Side-chain swaps in a minibinder for an N-acetyltransferase

Target N-acetyltransferase: MTTITYDTPTLADADALDAMAQESWRRTFAHGYTPADLHAYLAEAYGPTGKLRAHLADPAVTWRVARAEGRIVGYAKLVPPWLKEAGPDEAQLGQLYIDYDWHGRGIAQALMDWSIATARAGGARAMLLTVFEENTRAIRFYAKYGFVHIGDYPFPVGDKIDRDLIMKLDL

Starting minibinder: MSVRDWRERARALFTPEQEQRLAGEMRRRLEAYKADPGSEALRRAALNAVFDLIEYIPYLQDEALRDEVYEVLQELIDSLR

Modelled complex:
């Protein structure tokens, strides 16, 4: 039986989280890039001076990690809203990611419950997120929580334009 | 911390120099792409600069720059259609 624990990461977790963020990016966007172009983007955006470490050090970004078997297996982060659809008293779930081998263990639910509770404690009236339209597992999961599709966010990936759904949960 | 505190704290974290540097890089890459619109490499470089900046929109103090980021993204989307 595997024990899963949840806590707030520190900068000591930066390498592990950076690797997970790169894997998440790879799985989400590889369809629009050659392997060389994908490698070039990740080398520019991630690593010791990259955006993951900046967000981890940023006190305006709030994190939660799931840990099992001596490593991080999932995470969520709440970010200052960059979606123009987010009102002044609304929150944005910037990312919710589960390691491929750890799906189906209640981790996504625990991280989402934390995200909602944190947003409510901060006085948020709603929480927004984006999700690629073909990610039917994630869309069903968000719909079960009461998120509704309110708009689209076109996202260029290489030579393609992905349709991300903007979903919103009233809190 | 309240969601209003998050927004105010985000804006307090960005210096005018950091804002100018990121905006300048986005504009420089967009201009390079517009001078050679057949270059997939230059388009991707411009896109990457937008990706670096779009998540920082709530940190930007200049409202015109916030609008510009969305406009540059739209221009890059239009170049693919």
């Amino acid at each position: 039986m595997t024990t899963i624990t949840y806590d707030t990461p520190t900068l000591a977790d930066a390498d592990a989280l950076d690797a997970m963020a790169q894997e998440s990016w790879r799985r989400t966007f590889a369809h629009g890039y050659t392997p060389a172009d994908l490698h070039a983007y990740l080398a520019e955006a991630y690593g010791p001076t990259g955006k993951l470490r900046a967000h981890l050090a940023d006190p305006a970004v709030t994190w939660r990690v799931a840990r099992a078997e001596g490593r991080i297996v999932g995470y969520a982060k709440l970010v200052p809203p960059w979606l123009k659809e987010a009102g002044p008293d609304e929150a944005q779930l910037g990312q919710l990611y589960i390691d491929y081998d750890w799906h189906g263990r209640g981790i996504a639910q625990a991280l989402m419950d934390w995200s909602i509770a944190t947003a409510r404690a901060g006085g948020a009236r709603a929480m927004l997120l984006t999700v690629f339209e073909e990610n039917t597992r994630a869309i069903r999961f968000y719909a079960k929580y009461g998120f509704v599709h309110i708009g689209d966010y076109p996202f260029p990936v290489g030579d393609k334009i992905d349709r991300d759904l903007i979903m919103k949960l009233d809190l | 911390m309240s969601v209003r505190d998050w927004r105010e704290r985000a804006r307090a974290l960005f210096t005018p120099e950091q804002e100018q540097r990121l905006a300048g890089e986005m504009r420089r890459r967009l201009e390079a792409y517009k001078a050679d619109p057949g270059s997939e490499a230059l388009r991707r470089a411009a896109l990457n600069a937008v990706f670096d900046l779009i998540e920082y929109i709530p940190y930007l103090q200049d409202e015109a720059l916030r609008d510009e980021v969305y406009e540059v993204l739209q221009e890059l989307i239009d170049s693919l259609r």

All structures here are models, and the effects on binding are computed estimates that no experiment has checked.

1. Problem: With the starting design as the template, what follows from swapping the binder's V to W at position 3 and Y to M at position 70? Solution: Predicted affinity falls sharply, and the variant cannot be placed reliably. In the template, V3 rests against target D89 and A124, while Y70 hydrogen-bonds to the target's W82 backbone. Tryptophan may crowd the first site, and methionine lacks tyrosine's hydroxyl.

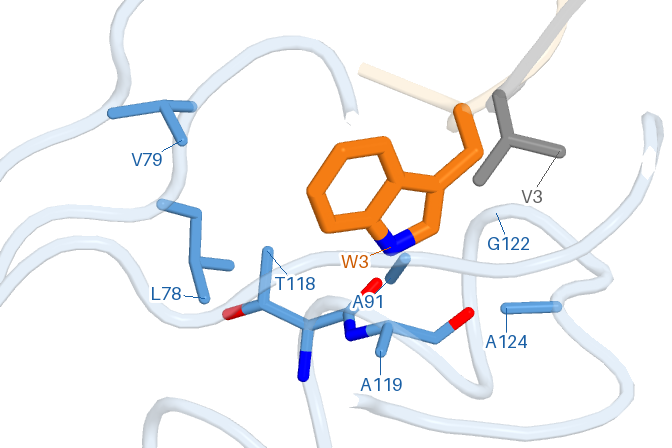
V to W at position 3 near target A91, G122 and A124, with the old side chain gray, the new one orange and target residues blue. Here and below, any dashes link polar atoms that lie close in one sampled model; only those that persist from model to model count as bonds in the text.

2. Problem: What comes of R to N at position 43 and R to K at position 44, in the binder's third helix? Solution: The calculation strongly disfavors the pair. The arginines form salt bridges with target D159 and D37, respectively. Asparagine removes one charge and lysine shortens the other's reach, but the variant's pose is too uncertain to show which matters.

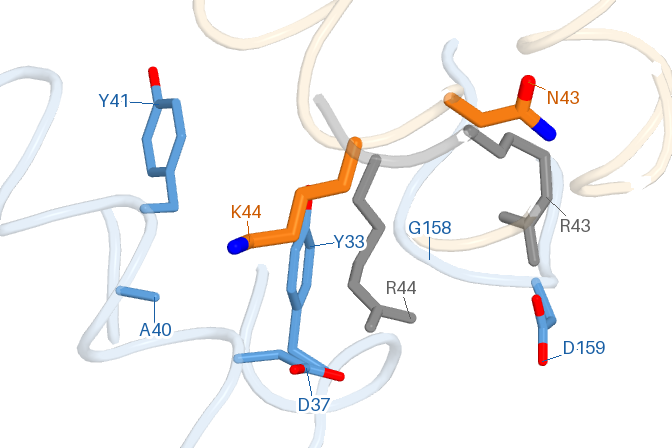
R to N at position 43 and R to K at position 44, laid onto the template's pose near target Y33, D37 and D159.

3. Problem: How does the binder fare with V to F at position 3 and E to T at position 55? Solution: Predicted affinity drops steeply, and no dependable pose emerges. An aromatic ring may again be too bulky for the valine's place, though threonine could also lose the contact that E55 makes with target W82.

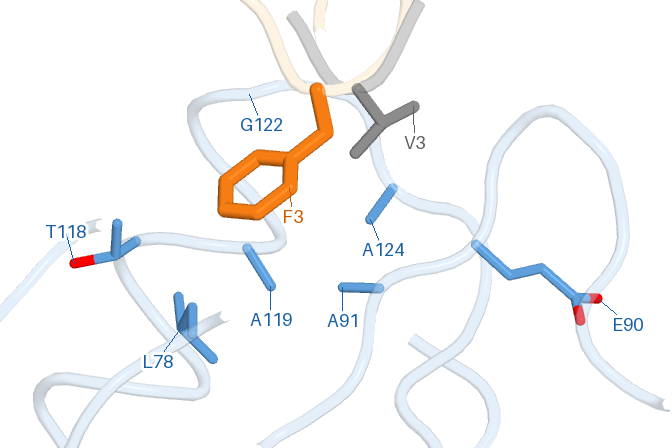
V to F at position 3 near target A91, G122 and A124.

4. Problem: What is the effect of S to L at position 2 and L to M at position 47? Solution: Predicted affinity decreases. L2 settles against target G122, which serine only grazes, and M47 keeps the contact with target P156. However, binder R7 loses its hydrogen bond to the target's P88 backbone, and losses like this may outweigh the added packing.

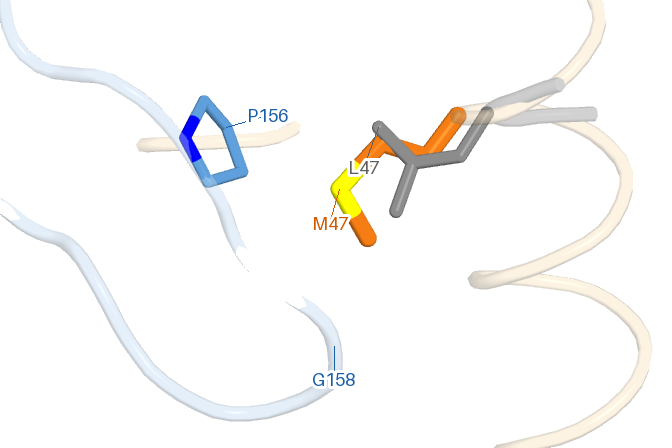
L to M at position 47 beside target P156 and G158.

5. Problem: What happens with R to D at position 4 and N to W at position 48? Solution: The variant is disfavored by the calculation, and its placement is uncertain. R4 pairs with target D89, so aspartate would turn an attraction into a likely repulsion. Tryptophan also adds considerable bulk where N48 meets target Y41.

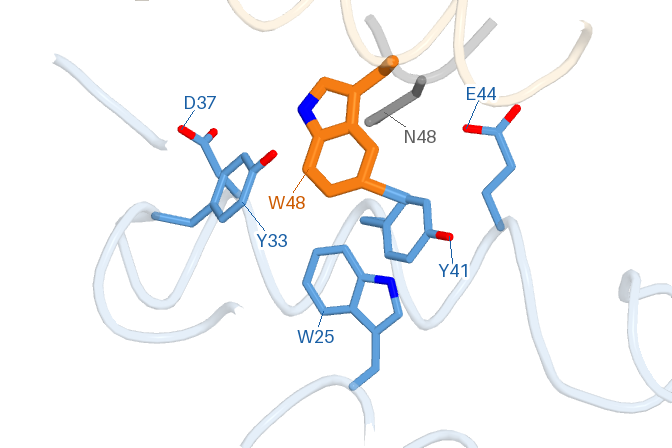
N to W at position 48 near target W25, Y41 and E44.

6. Problem: Where do M to Q at position 1 and P to W at position 58 lead? Solution: Predicted affinity is far lower, with no trustworthy pose. M1 hardly reaches the target, whereas P58 nestles against target P80, P81 and W82. Replacing that compact ring with a large indole is the likelier cause.

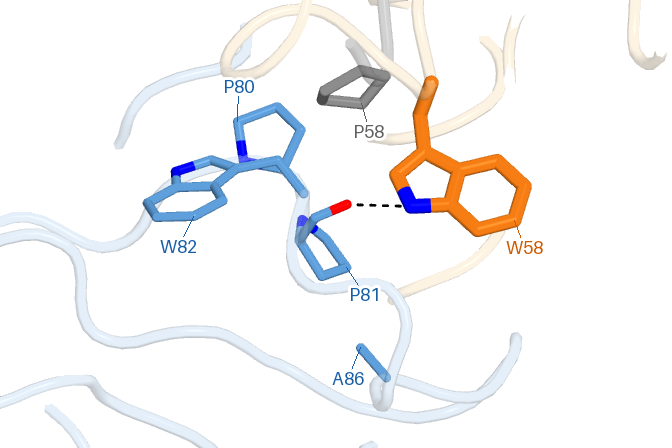
P to W at position 58 beside target P80, P81 and W82.

7. Problem: What results from S to R at position 2 and V to L at position 69? Solution: This variant is heavily disfavored by the calculation and cannot be positioned with confidence. S2 only brushes target G122, and V69 has no lasting target contact, so the contacts do not explain the drop.

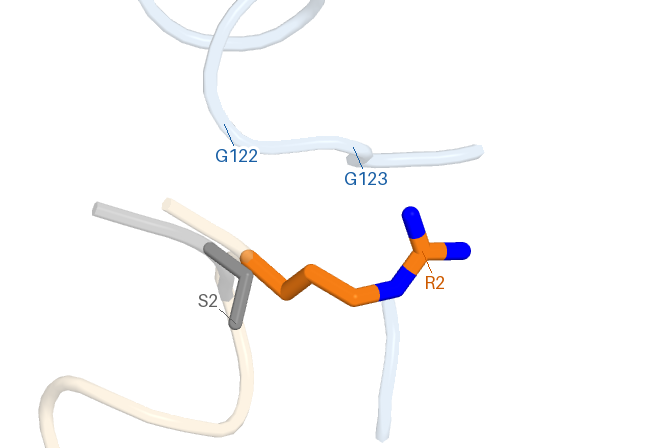
S to R at position 2 near target G122 and G123.

8. Problem: How does the model respond to N to K at position 48 and L to H at position 73? Solution: Predicted affinity rises, and the variant becomes the template. K48 keeps the contact with target Y41 and forms a salt bridge with target E44, which binder R29 gives up. A positive charge plausibly suits this spot, since binder D52 also lies near E44. H73 stays against target Y153 and trades P156 for P154. Either swap, or both, could account for the gain.

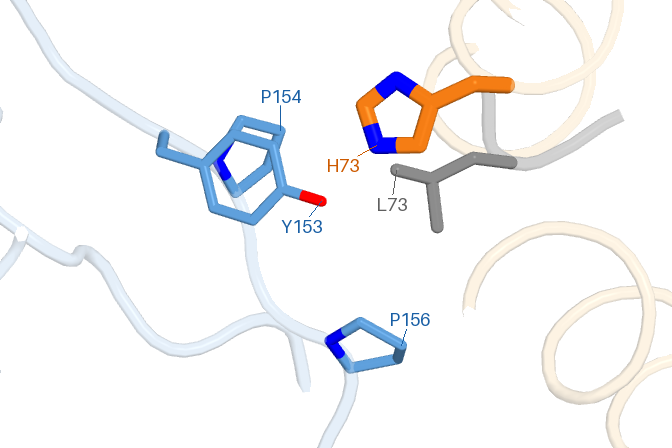
L to H at position 73 beside target Y153, P154 and P156.

9. Problem: What do L to F at position 13 and F to Y at position 51 do to this template? Solution: The calculation favors them, and both carry forward into a new template. F13 covers target D58 as well as P59, probably because its ring offers a broader face. Y51 shifts from target F155 to P156 and hydrogen-bonds to the P154 backbone, something phenylalanine's side chain cannot do. Their separate contributions are unknown.

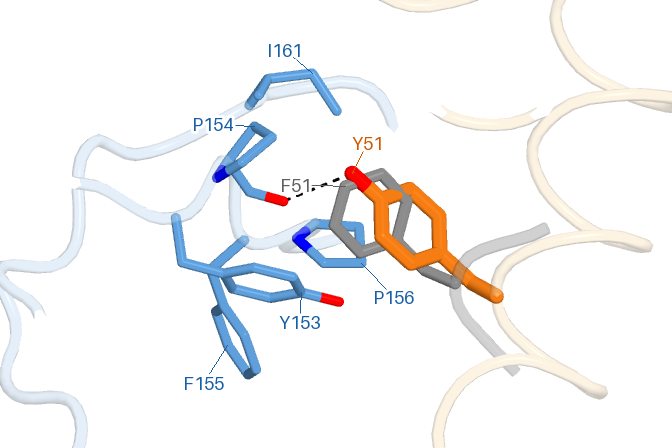
F to Y at position 51 near target P154, F155 and P156.

10. Problem: What follows from V to R at position 3 and Y to H at position 51? Solution: Predicted affinity decreases greatly. R3 holds none of valine's contacts, including the backbone hydrogen bond with target G122. H51 bonds to target Y153 and touches F155 and P156, but gives up the bond to the P154 backbone. Two anchoring points thus appear disturbed at once.

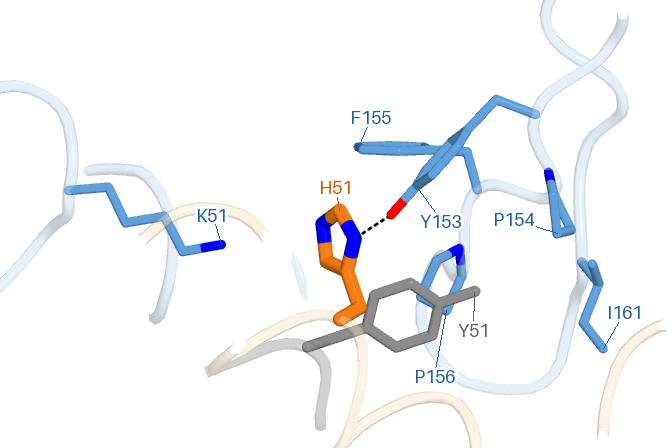
Y to H at position 51 near target Y153, P154, F155 and P156.

11. Problem: What if Y to H at position 51 is paired instead with F to I at position 14? Solution: Again predicted affinity falls a long way. Binder position 14 has no stable target contact before or after, and H51 makes the same exchange of partners. This suggests that the shorter histidine is a poor substitute for tyrosine, although I14 could affect the binder's own fold.

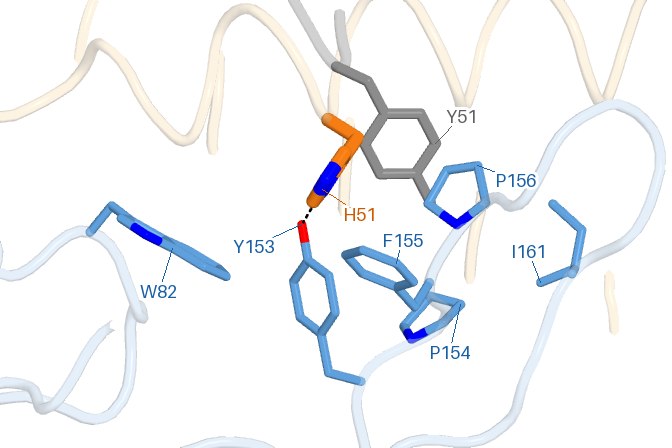
Y to H at position 51 with target W82, Y153, P154 and P156.

12. Problem: How does the template take A to M at position 10 and V to L at position 69? Solution: The pair is strongly disfavored by the calculation. Alanine just skims target A60, while M10 reaches target P80. The binder shifts, and its F13 leaves target D58 and P59, perhaps pushed off by the longer side chain. L69 makes no lasting target contact, but it appears in variant 7 too and may share responsibility.

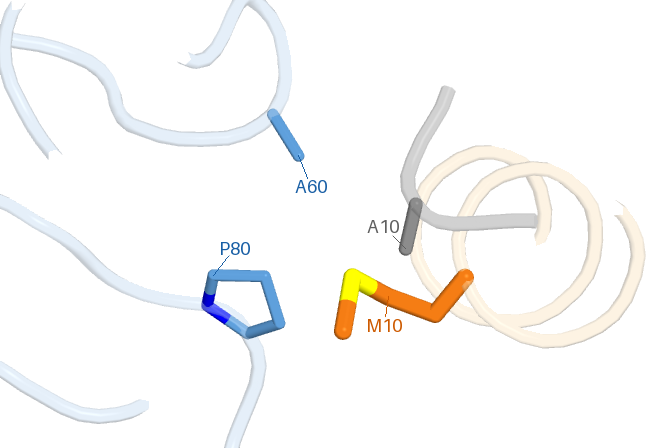
A to M at position 10 near target A60 and P80.

13. Problem: What comes of D to H at position 52 and I to V at position 77? Solution: Predicted affinity falls. H52 removes a negative charge near target E44 but finds no steady partner, and the smaller V77 still touches target P154. Binder M1 and S2 lose their contacts, and binder E40 approaches the like-charged target D159. These changes may offset any relief, but the cause is unclear.

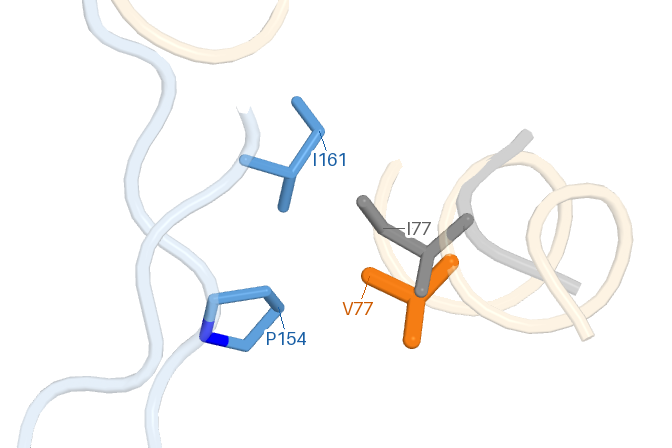
I to V at position 77 near target P154 and I161.

14. Problem: What is the effect of E to R at position 55 and P to W at position 58? Solution: A large decrease in predicted affinity follows. R55 still lies against target W82 but brings positive charge close to target K51. W58 keeps only P81 of proline's partners, and binder Y70 loses its bond to the W82 backbone. Both repulsion and poor fit are plausible, the latter in keeping with variant 6.

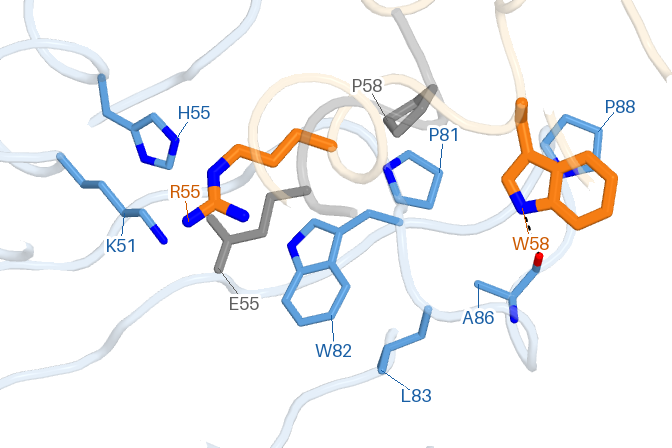
E to R at position 55 and P to W at position 58 near target K51, P81 and W82.

15. Problem: What happens with R to W at position 44 and E to D at position 55? Solution: The calculation disfavors the variant by a wide margin. In the current template, R44 forms a salt bridge with target D159; W44 instead lies on target P156, V157 and G158. D55 gains a salt bridge with target K51 but leaves W82, and binder Y51 loses its bond to P154. The new contacts apparently do not repay those losses.

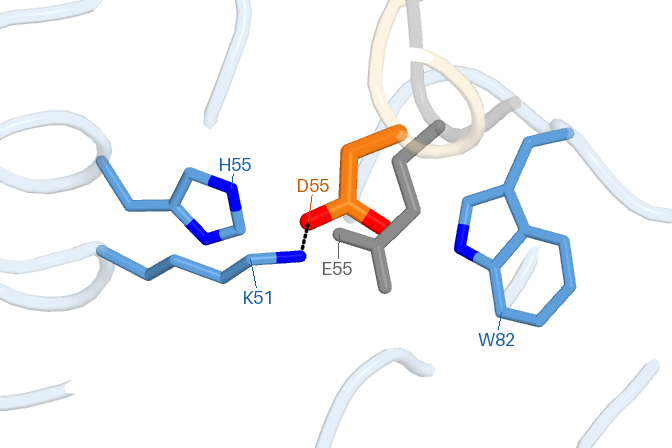
E to D at position 55 near target K51, H55 and W82.

16. Problem: How does the binder fare with R to P at position 9 and Y to Q at position 59? Solution: Predicted affinity falls markedly, and the pose moves. Binder P9 loses arginine's packing on target P59 and A60, and proline may also distort the first helix. Q59 only grazes target D58, whereas tyrosine hydrogen-bonds to it and rests on target P80.

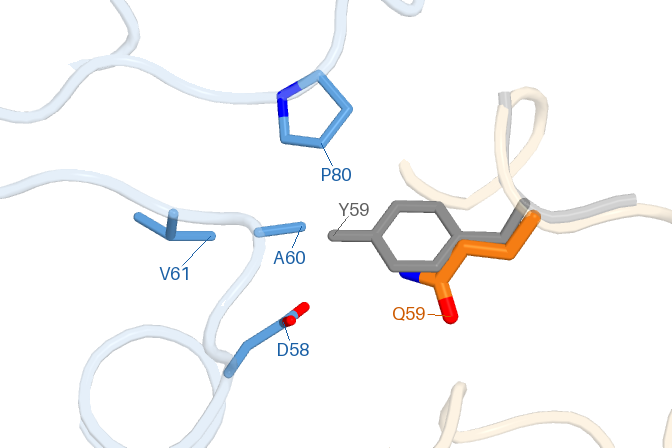
Y to Q at position 59 near target D58 and P80.

The best design is variant 9, which carries N to K at position 48, L to H at position 73, L to F at position 13 and F to Y at position 51. Its predicted affinity is far above that of the start, and its interface is modeled with confidence.

Final minibinder: MSVRDWRERARAFFTPEQEQRLAGEMRRRLEAYKADPGSEALRRAALKAVYDLIEYIPYLQDEALRDEVYEVHQELIDSLR

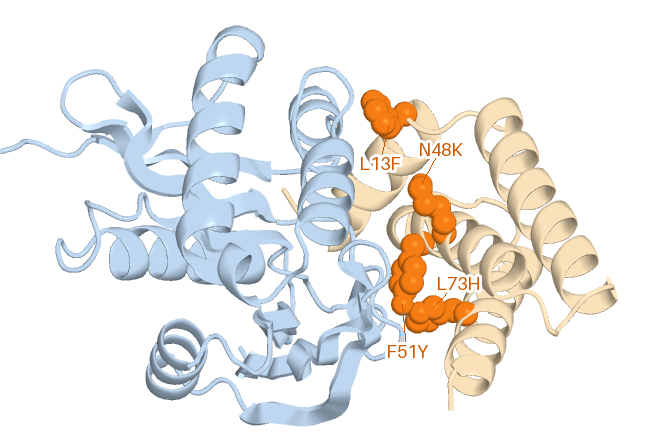
The final complex, with the target pale blue, the binder pale orange and the side chains that differ from the start as orange spheres.

Because the swaps come in pairs, each position's preference is an inference. Against the target's proline-bearing patches, the predictions favor rings: binder F13 on P59, P58 on P80 to W82, and H73 on P154 alongside I77. They favor tyrosines, which both pack and hydrogen-bond, at binder positions 51, 59 and 70, facing target P154, D58 and W82. Positive side chains suit binder positions 44 and 48, opposite target D159 and E44. Elsewhere the favored binder keeps a compact valine at 3, an arginine at 9 and a glutamate at 55 that reaches target W82.

The predictions argue against extra bulk at binder positions 3, 10 and 58, histidine at 51, proline at 9, and swaps that put like charges near target D89 or K51. An added contact is not enough when established packing or hydrogen bonds are lost with it.